The target is the Apea-like HEPN domain-containing protein from Vibrio, and the binder is a nanobody; residues are numbered sequentially along each chain.

Target sequence: MKLYLTCMECFSGDHWSYPAELQDSGLYTLECRHGHKTNISLQNHRYEVLFELGLNAILDGYYREAISSFTSSLERFYEHAINVICIGHDISVEQRDEVWKMVSAQSERQYGAFSYLYLFGCKDIPPKLPRSKIELRNNVVHKGKIATKAQAIAYGEAVMGVVLPVLARLEQQYSDAIQTLVWEHLANIREASDKVSRPVTMNVGSILSNMENSLTLEEKIGSIQKTRKHYQWVESNFA

Starting binder: QVQLQESGGGLVQAGGSLRLSCAASGNIWFNDPRGWYRQAPGKEREFVAAINLLDDVEYADSVKGRFTISRDNAKNTVYLQMNSLKPEDTAVYYCASMFPRYWGQGTQVTVSS

A model of the two together, with the target as the first chain:
């Protein structure tokens, strides 16, 4: 999966995009052809990036890998939702991180912690990953099952069926906490940046972020393919 | 889809002030209008000012100390306060979201001598 970076000062130019490999830090440095230096902090949370990585894996024909990335996305989403609710109730980052270590080793513990916080905070029962999808995930992750494309797509859609309704409810009740968590996320990334380069924040347009105008998973895969073809043309003509 | 709407342009005498607004439709997460650009007749569009989600601000050298960018998250709006305006500030001012790239339609600022 590649990101396509753009210079803030050259932004009005249509053809100047700089491919970058996905970084674990979420921090990107760019020196454009005109010598402008930019530090780019990725706004997308880990759960969004991992889901996009799963979509890219489906496009590349790596269906087992897609299911693994979607699974990691869901686990990071439980962590995200826990943090949103905790911030909404004035729990410090230090306390959240300490308690998260108690549950983070097992998916069942993560879901259990999330479920009770959602019940407390939203007074509702959260949607659940269907039992058949849990079985598929377990077979892929623990027993080496080679999944089909259809199975990877159906699994990704099941993950969306959990994430999107939860995110919509959190946006209704915890919008200020969601904003705070975005600020914490970006502030942590910026700590590693130099102070000479121009700071920019970037959003790559995650399907998990577009809840009101959501594409289907297959429509998003088609969109990713069009974007790749566009930038392959740019790279070939401006290398 | 994001839509950006500029307002607040007009005619002003040199030394005057204007405040531009850029209202954005949609969720602020996908729709941070992070910058202002301007295009004078016969010139290329140039960077003016930018603000990120952490309230870091950047200015072109030509406007530093005269222009101030700010935002109001509750209104999903970014502002450009332009003070001590000069005839060379005359341009169409565009609001932009950088990632993904969206442009407003522009608002004319004319500074008379």
């Amino acid at each position: 999966m590649k990101l396509y970076l753009t210079c803030m000062e050259c932004f009005s130019g249509d053809h100047w995009s700089y491919p970058a490999e996905l970084q674990d830090s979420g921090l990107y440095t760019l020196e454009c052809r005109h010598g402008h230096k930019t530090n780019i902090s990725l706004q997308n949370h880990r759960y969004e990036v991992l889901f996009e990585l799963g979509l890219n894996a489906i496009l590349d024909g790596y269906y087992r890998e897609a299911i693994s990335s979607f699974t990691s996305s869901l686990e990071r989403f439980y962590e995200h939702a826990i943090n949103v609710i905790c911030i909404g109730h004035d729990i410090s980052v230090e306390q959240r991180d300490e308690v998260w270590k108690m549950v983070s080793a097992q998916s069942e513990r993560q879901y259990g912690a999330f479920s009770y916080l959602y019940l407390f905070g939203c007074k509702d029962i959260p949607p659940k990953l269907p039992r058949s999808k849990i079985e598929l995930r377990n077979n892929v992750v623990h027993k080496g099952k080679i999944a089909t494309k259809a199975q990877a797509i159906a699994y990704g859609e099941a993950v969306m069926g959990v994430v999107l309704p939860v995110l919509a409810r959190l946006e209704q009740q915890y919008s200020d906490a969601i904003q705070t968590l975005v600020w914490e996320h970006l502030a942590n990334i910026r700590e590693a940046s130099d102070k000479v380069s121009r700071p920019v924040t970037m959003n790559v347009g995650s399907i998990l972020s577009n809840m009101e105008n959501s594409l289907t998973l297959e429509e998003k895969i088609g969109s990713i393919q069009k974007t790749r073809k566009h930038y392959q043309w740019v790279e070939s003509n401006f290398a | 889809q994001v839509q950006l709407q500029e307002s607040g342009g007009g005619l002003v005498q040199a030394g005057g002030s204007l405040r531009l607004s850029c209202a954005a439709s949609g969720n602020i997460w996908f729709n941070d209008p992070r910058g202002w650009y301007r295009q004078a007749p016969g010139k290329e569009r140039e960077f003016v000012a930018a603000i990120n989600l952490l309230d870091d601000v950047e200015y072109a050298d030509s406007v530093k100390g005269r222009f101030t960018i700010s935002r109001d998250n509750a209104k999903n709006t970014v502002y450009l306060q332009m003070n001590s305006l000069k005839p060379e500030d005359t341009a169409v001012y565009y609001c932009a979201s950088m990632f993904p790239r969206y442009w407003g339609q522009g608002t004319q600022v004319t500074v008379s001598s």

Nothing here was measured: the structures and the effects on binding alike are the output of a computational model.

The first variant carries four changes in the binder: L53Y, L54F, F99W and R101P. In the starting design L53 packs against Q43 and L186 of the target, and its backbone hydrogen-bonds to W183. L54 lies against W183, L186, A187 and R190, and F99 against T6, V200 and M202. The side chain of R101 hydrogen-bonds to the backbone of F11 and packs on that residue. Together, the four changes are predicted to produce binding equivalent to that of the starting design, which remains the incumbent. Y53 now hydrogen-bonds to Q179 through its side chain and to T201 through its backbone, while F54 and W99 keep the contacts of their predecessors. P101 still touches F11 but loses the hydrogen bond. The aromatic replacements probably preserve the nonpolar packing, though the individual contributions cannot be separated.

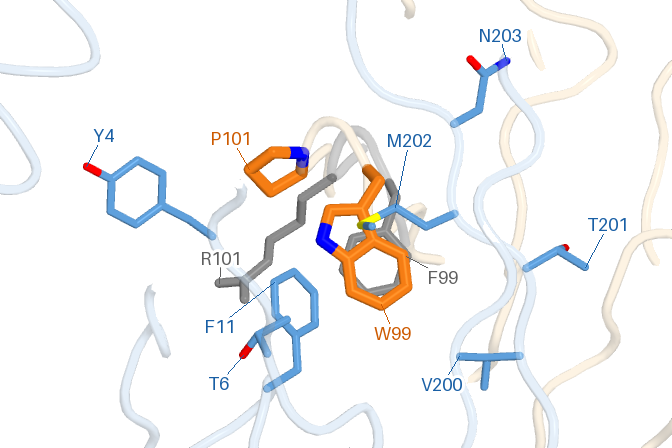
F99W and R101P in the binder, old side chains gray and new ones orange, near T6, F11, V200 and M202 of the target in blue. In every panel, a dashed line is a polar contact in that particular model; the text counts only contacts that most of the models share.

The next variant makes one change, D56Y. In the incumbent, D56 forms a salt bridge with R190 of the target and packs on P199. In silico, D56Y should greatly lower affinity for the target, so D56 is retained. The model does not settle on a reliable placement for the variant, and the contacts of Y56 cannot be read. A likely reason is the loss of the negative charge that faces R190, which a neutral tyrosine cannot replace.

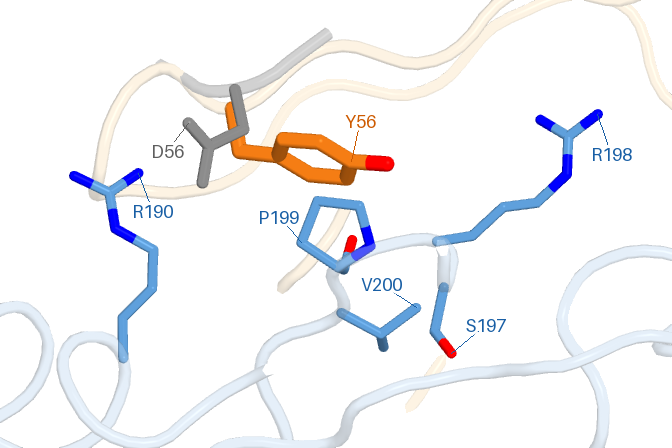
D56Y, with the variant laid onto the earlier design's pose, near R190, R198 and P199 of the target.

P100F is tested next, again on the starting design. P100 makes only marginal contact with N203 of the target. The predicted effect of P100F on binding is strongly detrimental, and the change is not carried forward. The placement of F100 is too uncertain to describe, and the slight contact made by P100 does not explain so large a loss.

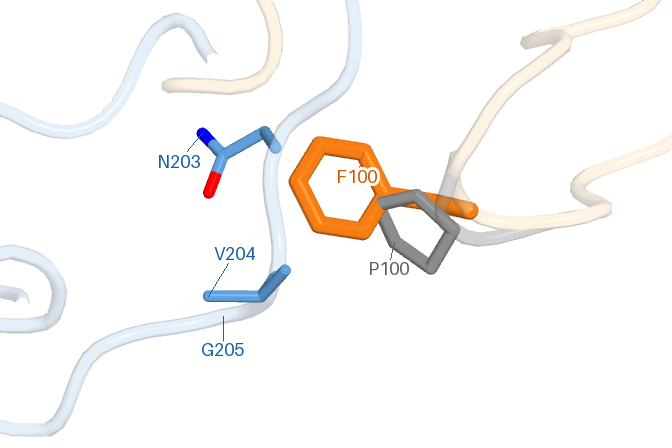
P100F, with the variant laid onto the earlier design's pose, near N203, V204 and G205 of the target.

Two changes come together in the following variant, W29I and R101G. W29 packs on I178 and V182 of the target, and its backbone hydrogen-bonds to N203; the side chain of R101 holds the backbone of F11 and packs on the same residue. W29I with R101G, compared with the incumbent, is predicted to produce much looser binding, and the starting design stands. No dependable contacts are available for I29 or G101. Both replacements are smaller and offer less surface for packing, which may account for the loss, but the pair does not show which change matters more.

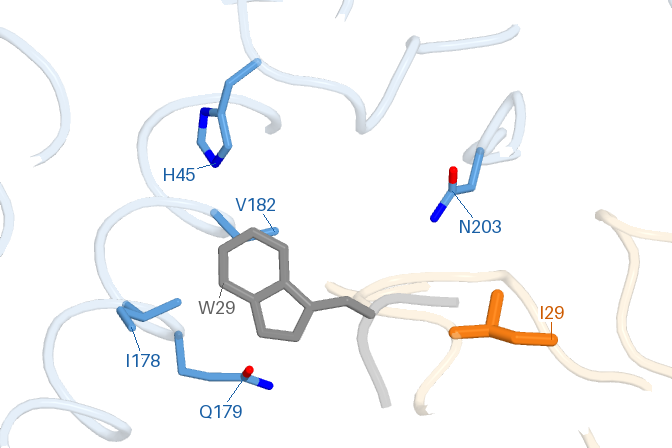
W29I, with the variant laid onto the earlier design's pose, near I178, V182 and N203 of the target.

F30G removes a side chain that, in the incumbent, does little more than graze N203 of the target. In silico, F30G should lower affinity for the target, and F30 is kept. The interface of the variant is not resolved with confidence, and the incumbent's contacts do not explain the result.

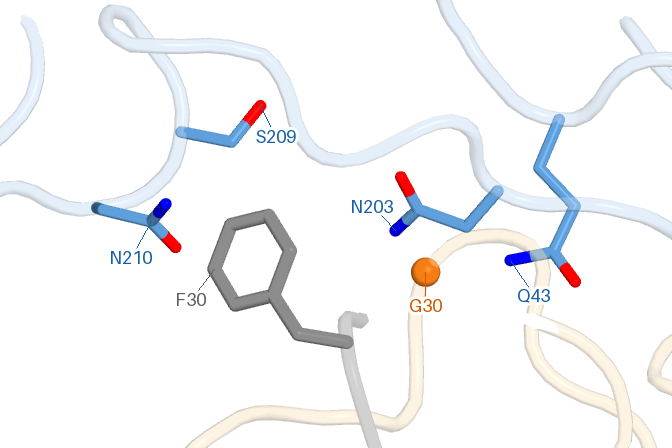
F30G, with the variant laid onto the earlier design's pose, near Q43, N203 and N210 of the target.

R34L alters a residue with no lasting contact to the target. The predicted effect of R34L on binding is strongly detrimental, and R34 stays. The change replaces a positive charge with a nonpolar side chain, but the variant's pose is unreliable and the contacts give no explanation.

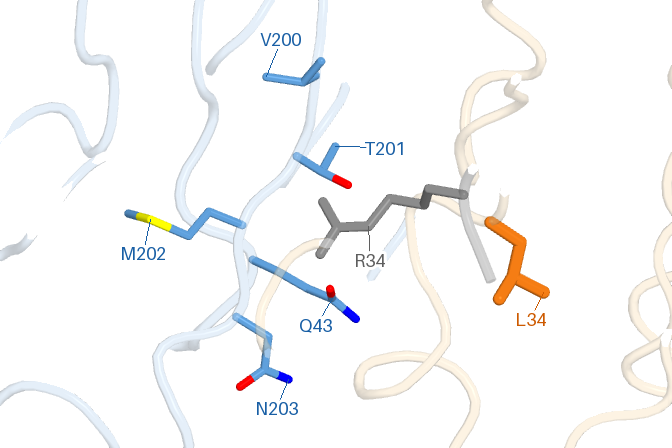
R34L in the binder, near Q43, V200, T201 and N203 of the target.

N52Y replaces a small polar residue that packs on T201 of the target. Compared with the incumbent, N52Y is predicted to produce much looser binding, and it is set aside. Where Y52 would settle is unclear. Its much larger side chain may simply be too big for the place that asparagine occupies beside T201.

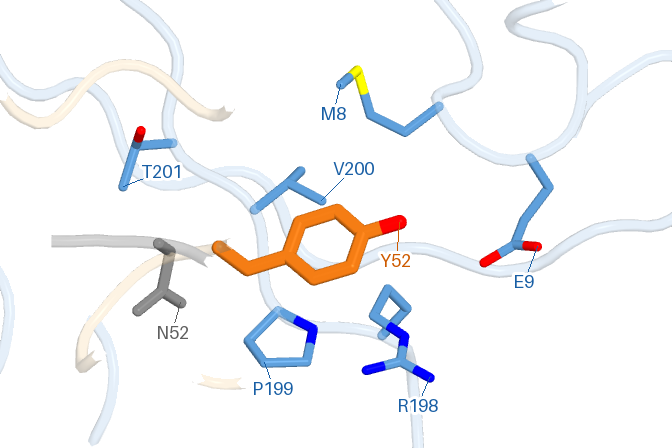
N52Y in the binder, near R198, P199, V200 and T201 of the target.

The next variant pairs L53H with M98W. L53 packs on Q43 and L186 of the target, with its backbone bonded to W183, and M98 packs on M8 and F11. In silico, the pair should lower affinity for the target, so both original residues remain. The new contacts are not defined well enough to report. Histidine is more polar than leucine and may suit the nonpolar surface of L186 less well, but M98W could equally be responsible.

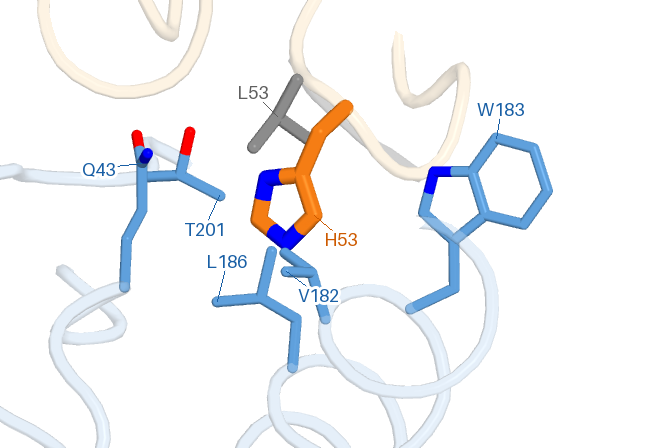
L53H, with the variant laid onto the earlier design's pose, near Q43, V182, W183 and L186 of the target.

D56R returns to the residue that bridges to R190 and packs on P199 of the target. The predicted effect of D56R on binding is strongly detrimental, and the incumbent is unchanged. No trustworthy position emerges for R56. The probable reason is electrostatic: the change places a positive charge where the target already presents one.

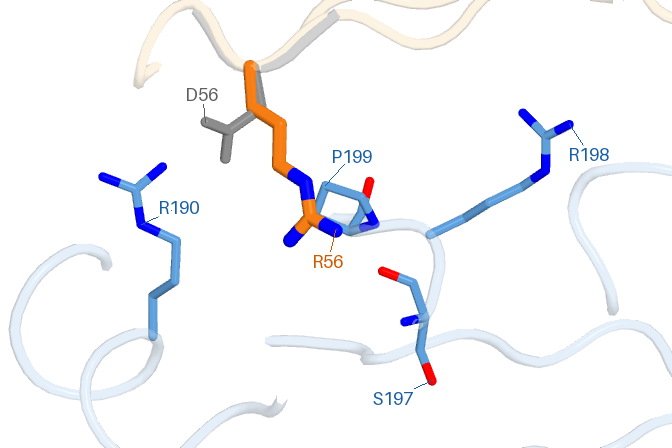
D56R, with the variant laid onto the earlier design's pose, near R190, R198 and P199 of the target.

Four changes are then combined: F30G, N31R, E58F and M98I. F30 grazes N203 of the target, and N31 has no steady contact. E58 packs on M8, R198 and P199 and forms a salt bridge with R198, while M98 packs on M8 and F11. Together, these changes are predicted to produce tighter binding than the incumbent, and the variant takes its place. F58 gives up the salt bridge but still packs on M8 and R198; I98 keeps M8, and the backbone of R31 hydrogen-bonds to Q43. Elsewhere, the side chain of R101 gains a hydrogen bond to the backbone of C7, while R45 and W103 lose their packing on S12. An aromatic ring at position 58 can plausibly pack against both M8 and the arginine side chain, but the gain belongs to the set. F30G, unfavorable alone, is at least tolerated in this company.

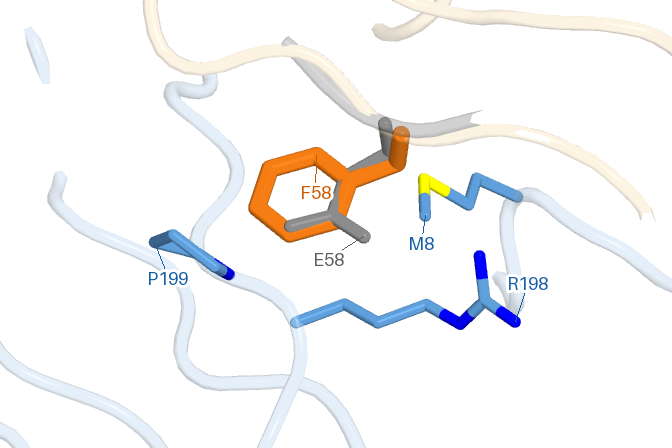
E58F in the binder, near M8, R198 and P199 of the target.

On this new incumbent, N27T and F99A are introduced together. N27 only brushes E212 of the target, whereas F99 packs on T6, V200 and M202. In silico, the two changes should greatly lower affinity for the target, and neither is adopted. The variant's contacts cannot be assigned with confidence. Alanine is probably too small to replace the packing of F99, although a contribution from N27T cannot be excluded.

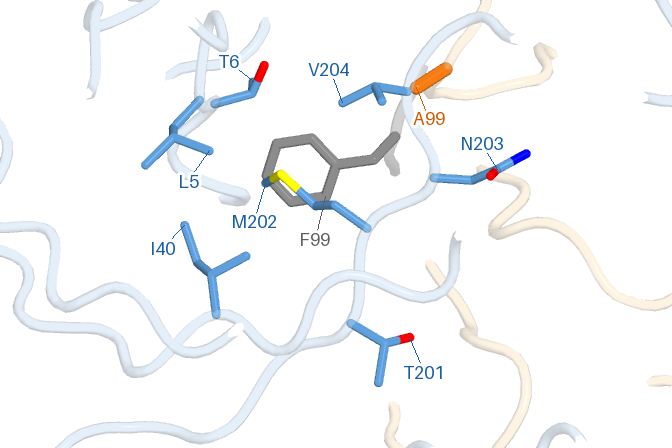
F99A in the binder, near T6, M202, N203 and V204 of the target.

A50D introduces an acid at a position where alanine makes only slight contact with M8 of the target. The predicted effect of A50D on binding is favorable, and the variant becomes the incumbent. D50 forms a salt bridge with R198. Nearby, F58 exchanges its contact with M8 for one with E9, and F99 moves from T6 and V200 to V204 and G205. Because this is a single change, the gain can be assigned to it, and the pairing of opposite charges is the likely source.

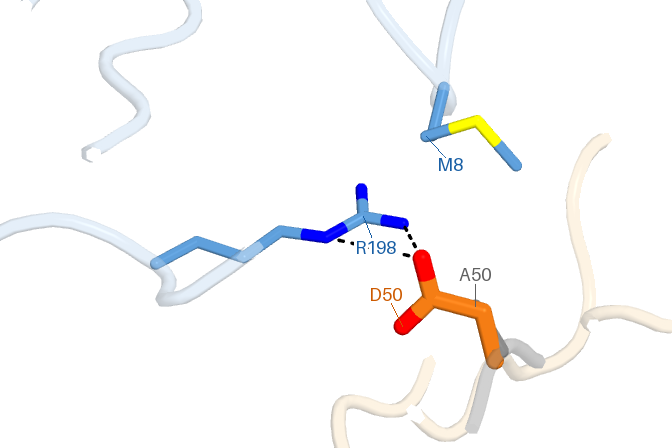
A50D in the binder, near M8 and R198 of the target.

D56F tests a nonpolar ring in place of the acid that bridges to R190 and packs on P199 of the target. Compared with the incumbent, D56F is predicted to produce much looser binding, and D56 is kept. F56 has no lasting contact with the target, and the whole binder adopts a different pose. As with tyrosine and arginine, the missing negative charge opposite R190 is the likeliest reason.

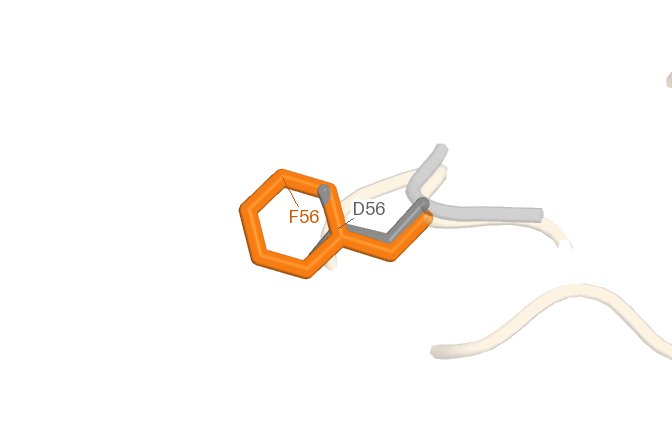
D56F, with the old binder laid onto the new pose, where no target residue lies close enough to be drawn.

F58Y adds a hydroxyl group to a ring that packs on E9 and R198 of the target. In silico, F58Y should not alter affinity for the target, and F58 is retained. Y58 touches the same two residues, so the hydroxyl appears to add nothing that the interface uses.

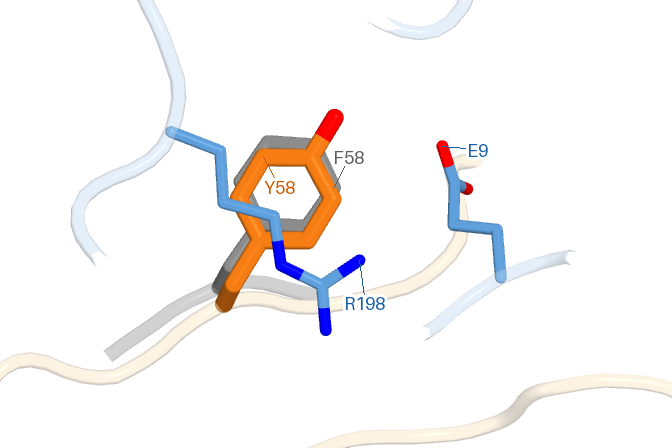
F58Y in the binder, near E9 and R198 of the target.

N52D and P100F are made together. In the incumbent, the side chain of N52 hydrogen-bonds to the backbone of P199 and packs on T201 of the target, while P100 packs on M211. The predicted effect of the pair on binding is favorable, and both changes are carried forward. The side chain of D52 now hydrogen-bonds to the backbone of T201 and packs on V200 and T201. F100 keeps M211, L54 gains T201, and I98 gains T6. The shifted hydrogen bond and added packing may contribute, but the credit cannot be divided. P100F, strongly unfavorable alone in the starting design, is acceptable in this context.

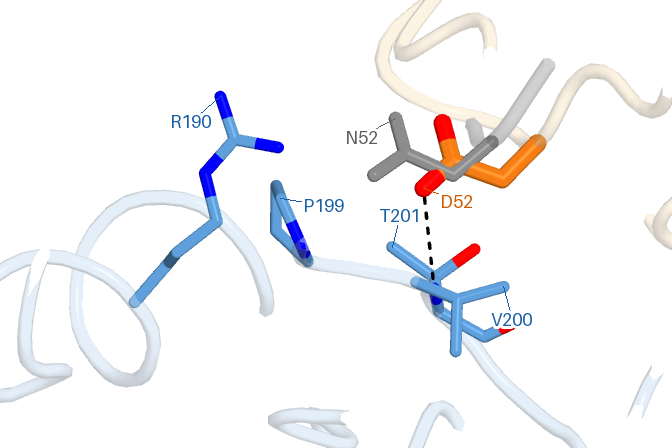
N52D in the binder, near R190, P199, V200 and T201 of the target.

G30V changes a glycine that scarcely meets Q179 of the target. Compared with the incumbent, G30V is predicted to produce much looser binding, and G30 remains. The pose of V30 is not dependable, and the contacts do not explain the loss; size alone is a doubtful answer, since the starting design carries phenylalanine here.

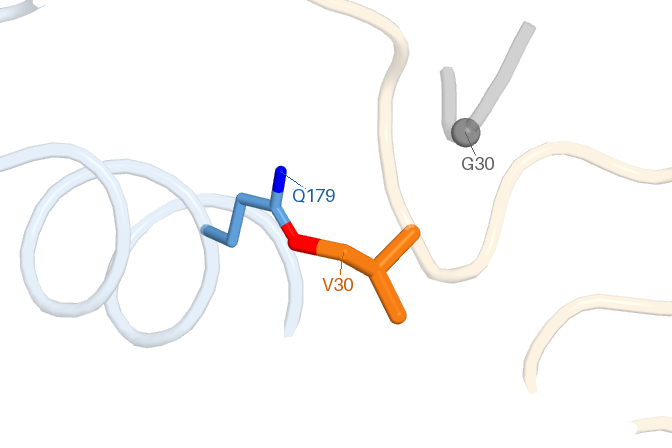
G30V in the binder, near Q179 of the target.

The best design overall is therefore the variant that joined N52D and P100F to the earlier gains. Its predicted binding is far better than that of the starting design.

Final binder: QVQLQESGGGLVQAGGSLRLSCAASGNIWGRDPRGWYRQAPGKEREFVADIDLLDDVFYADSVKGRFTISRDNAKNTVYLQMNSLKPEDTAVYYCASIFFRYWGQGTQVTVSS

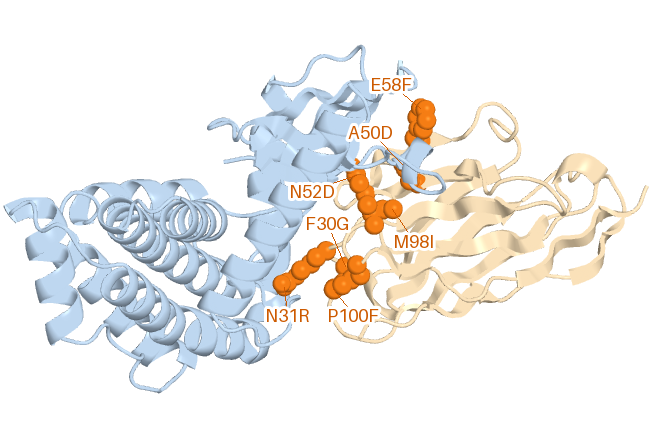
The whole final complex, with the target pale blue, the binder pale orange, and the side chains that differ from the start shown as orange spheres.

The predictions favor a binder that meets this target with well-placed acids set among nonpolar side chains. Position 56 needs aspartate opposite R190 of the target: tyrosine, arginine and phenylalanine are all strongly disfavored there. Aspartate at position 50 adds a second charge pairing, with R198. Position 52 favors a small polar residue beside T201; aspartate is present in the best design, while tyrosine is disfavored. Position 58 suits an aromatic ring against E9 and R198, with phenylalanine and tyrosine equivalent.

Nonpolar packing carries much of the rest. Leucines at 53 and 54 cover L186, and larger aromatic residues appear tolerable there, whereas histidine at 53 is suspect. Isoleucine at 98 meets T6, M8 and F11, and a large aromatic residue at 99 is the safer choice near V204 and M211. Phenylalanine at 100 packs on M211, but its value depends on the surrounding design. Glycine at 30 is likewise acceptable only in context, and valine should be avoided there. R34 is best left alone, even though the contacts do not show why.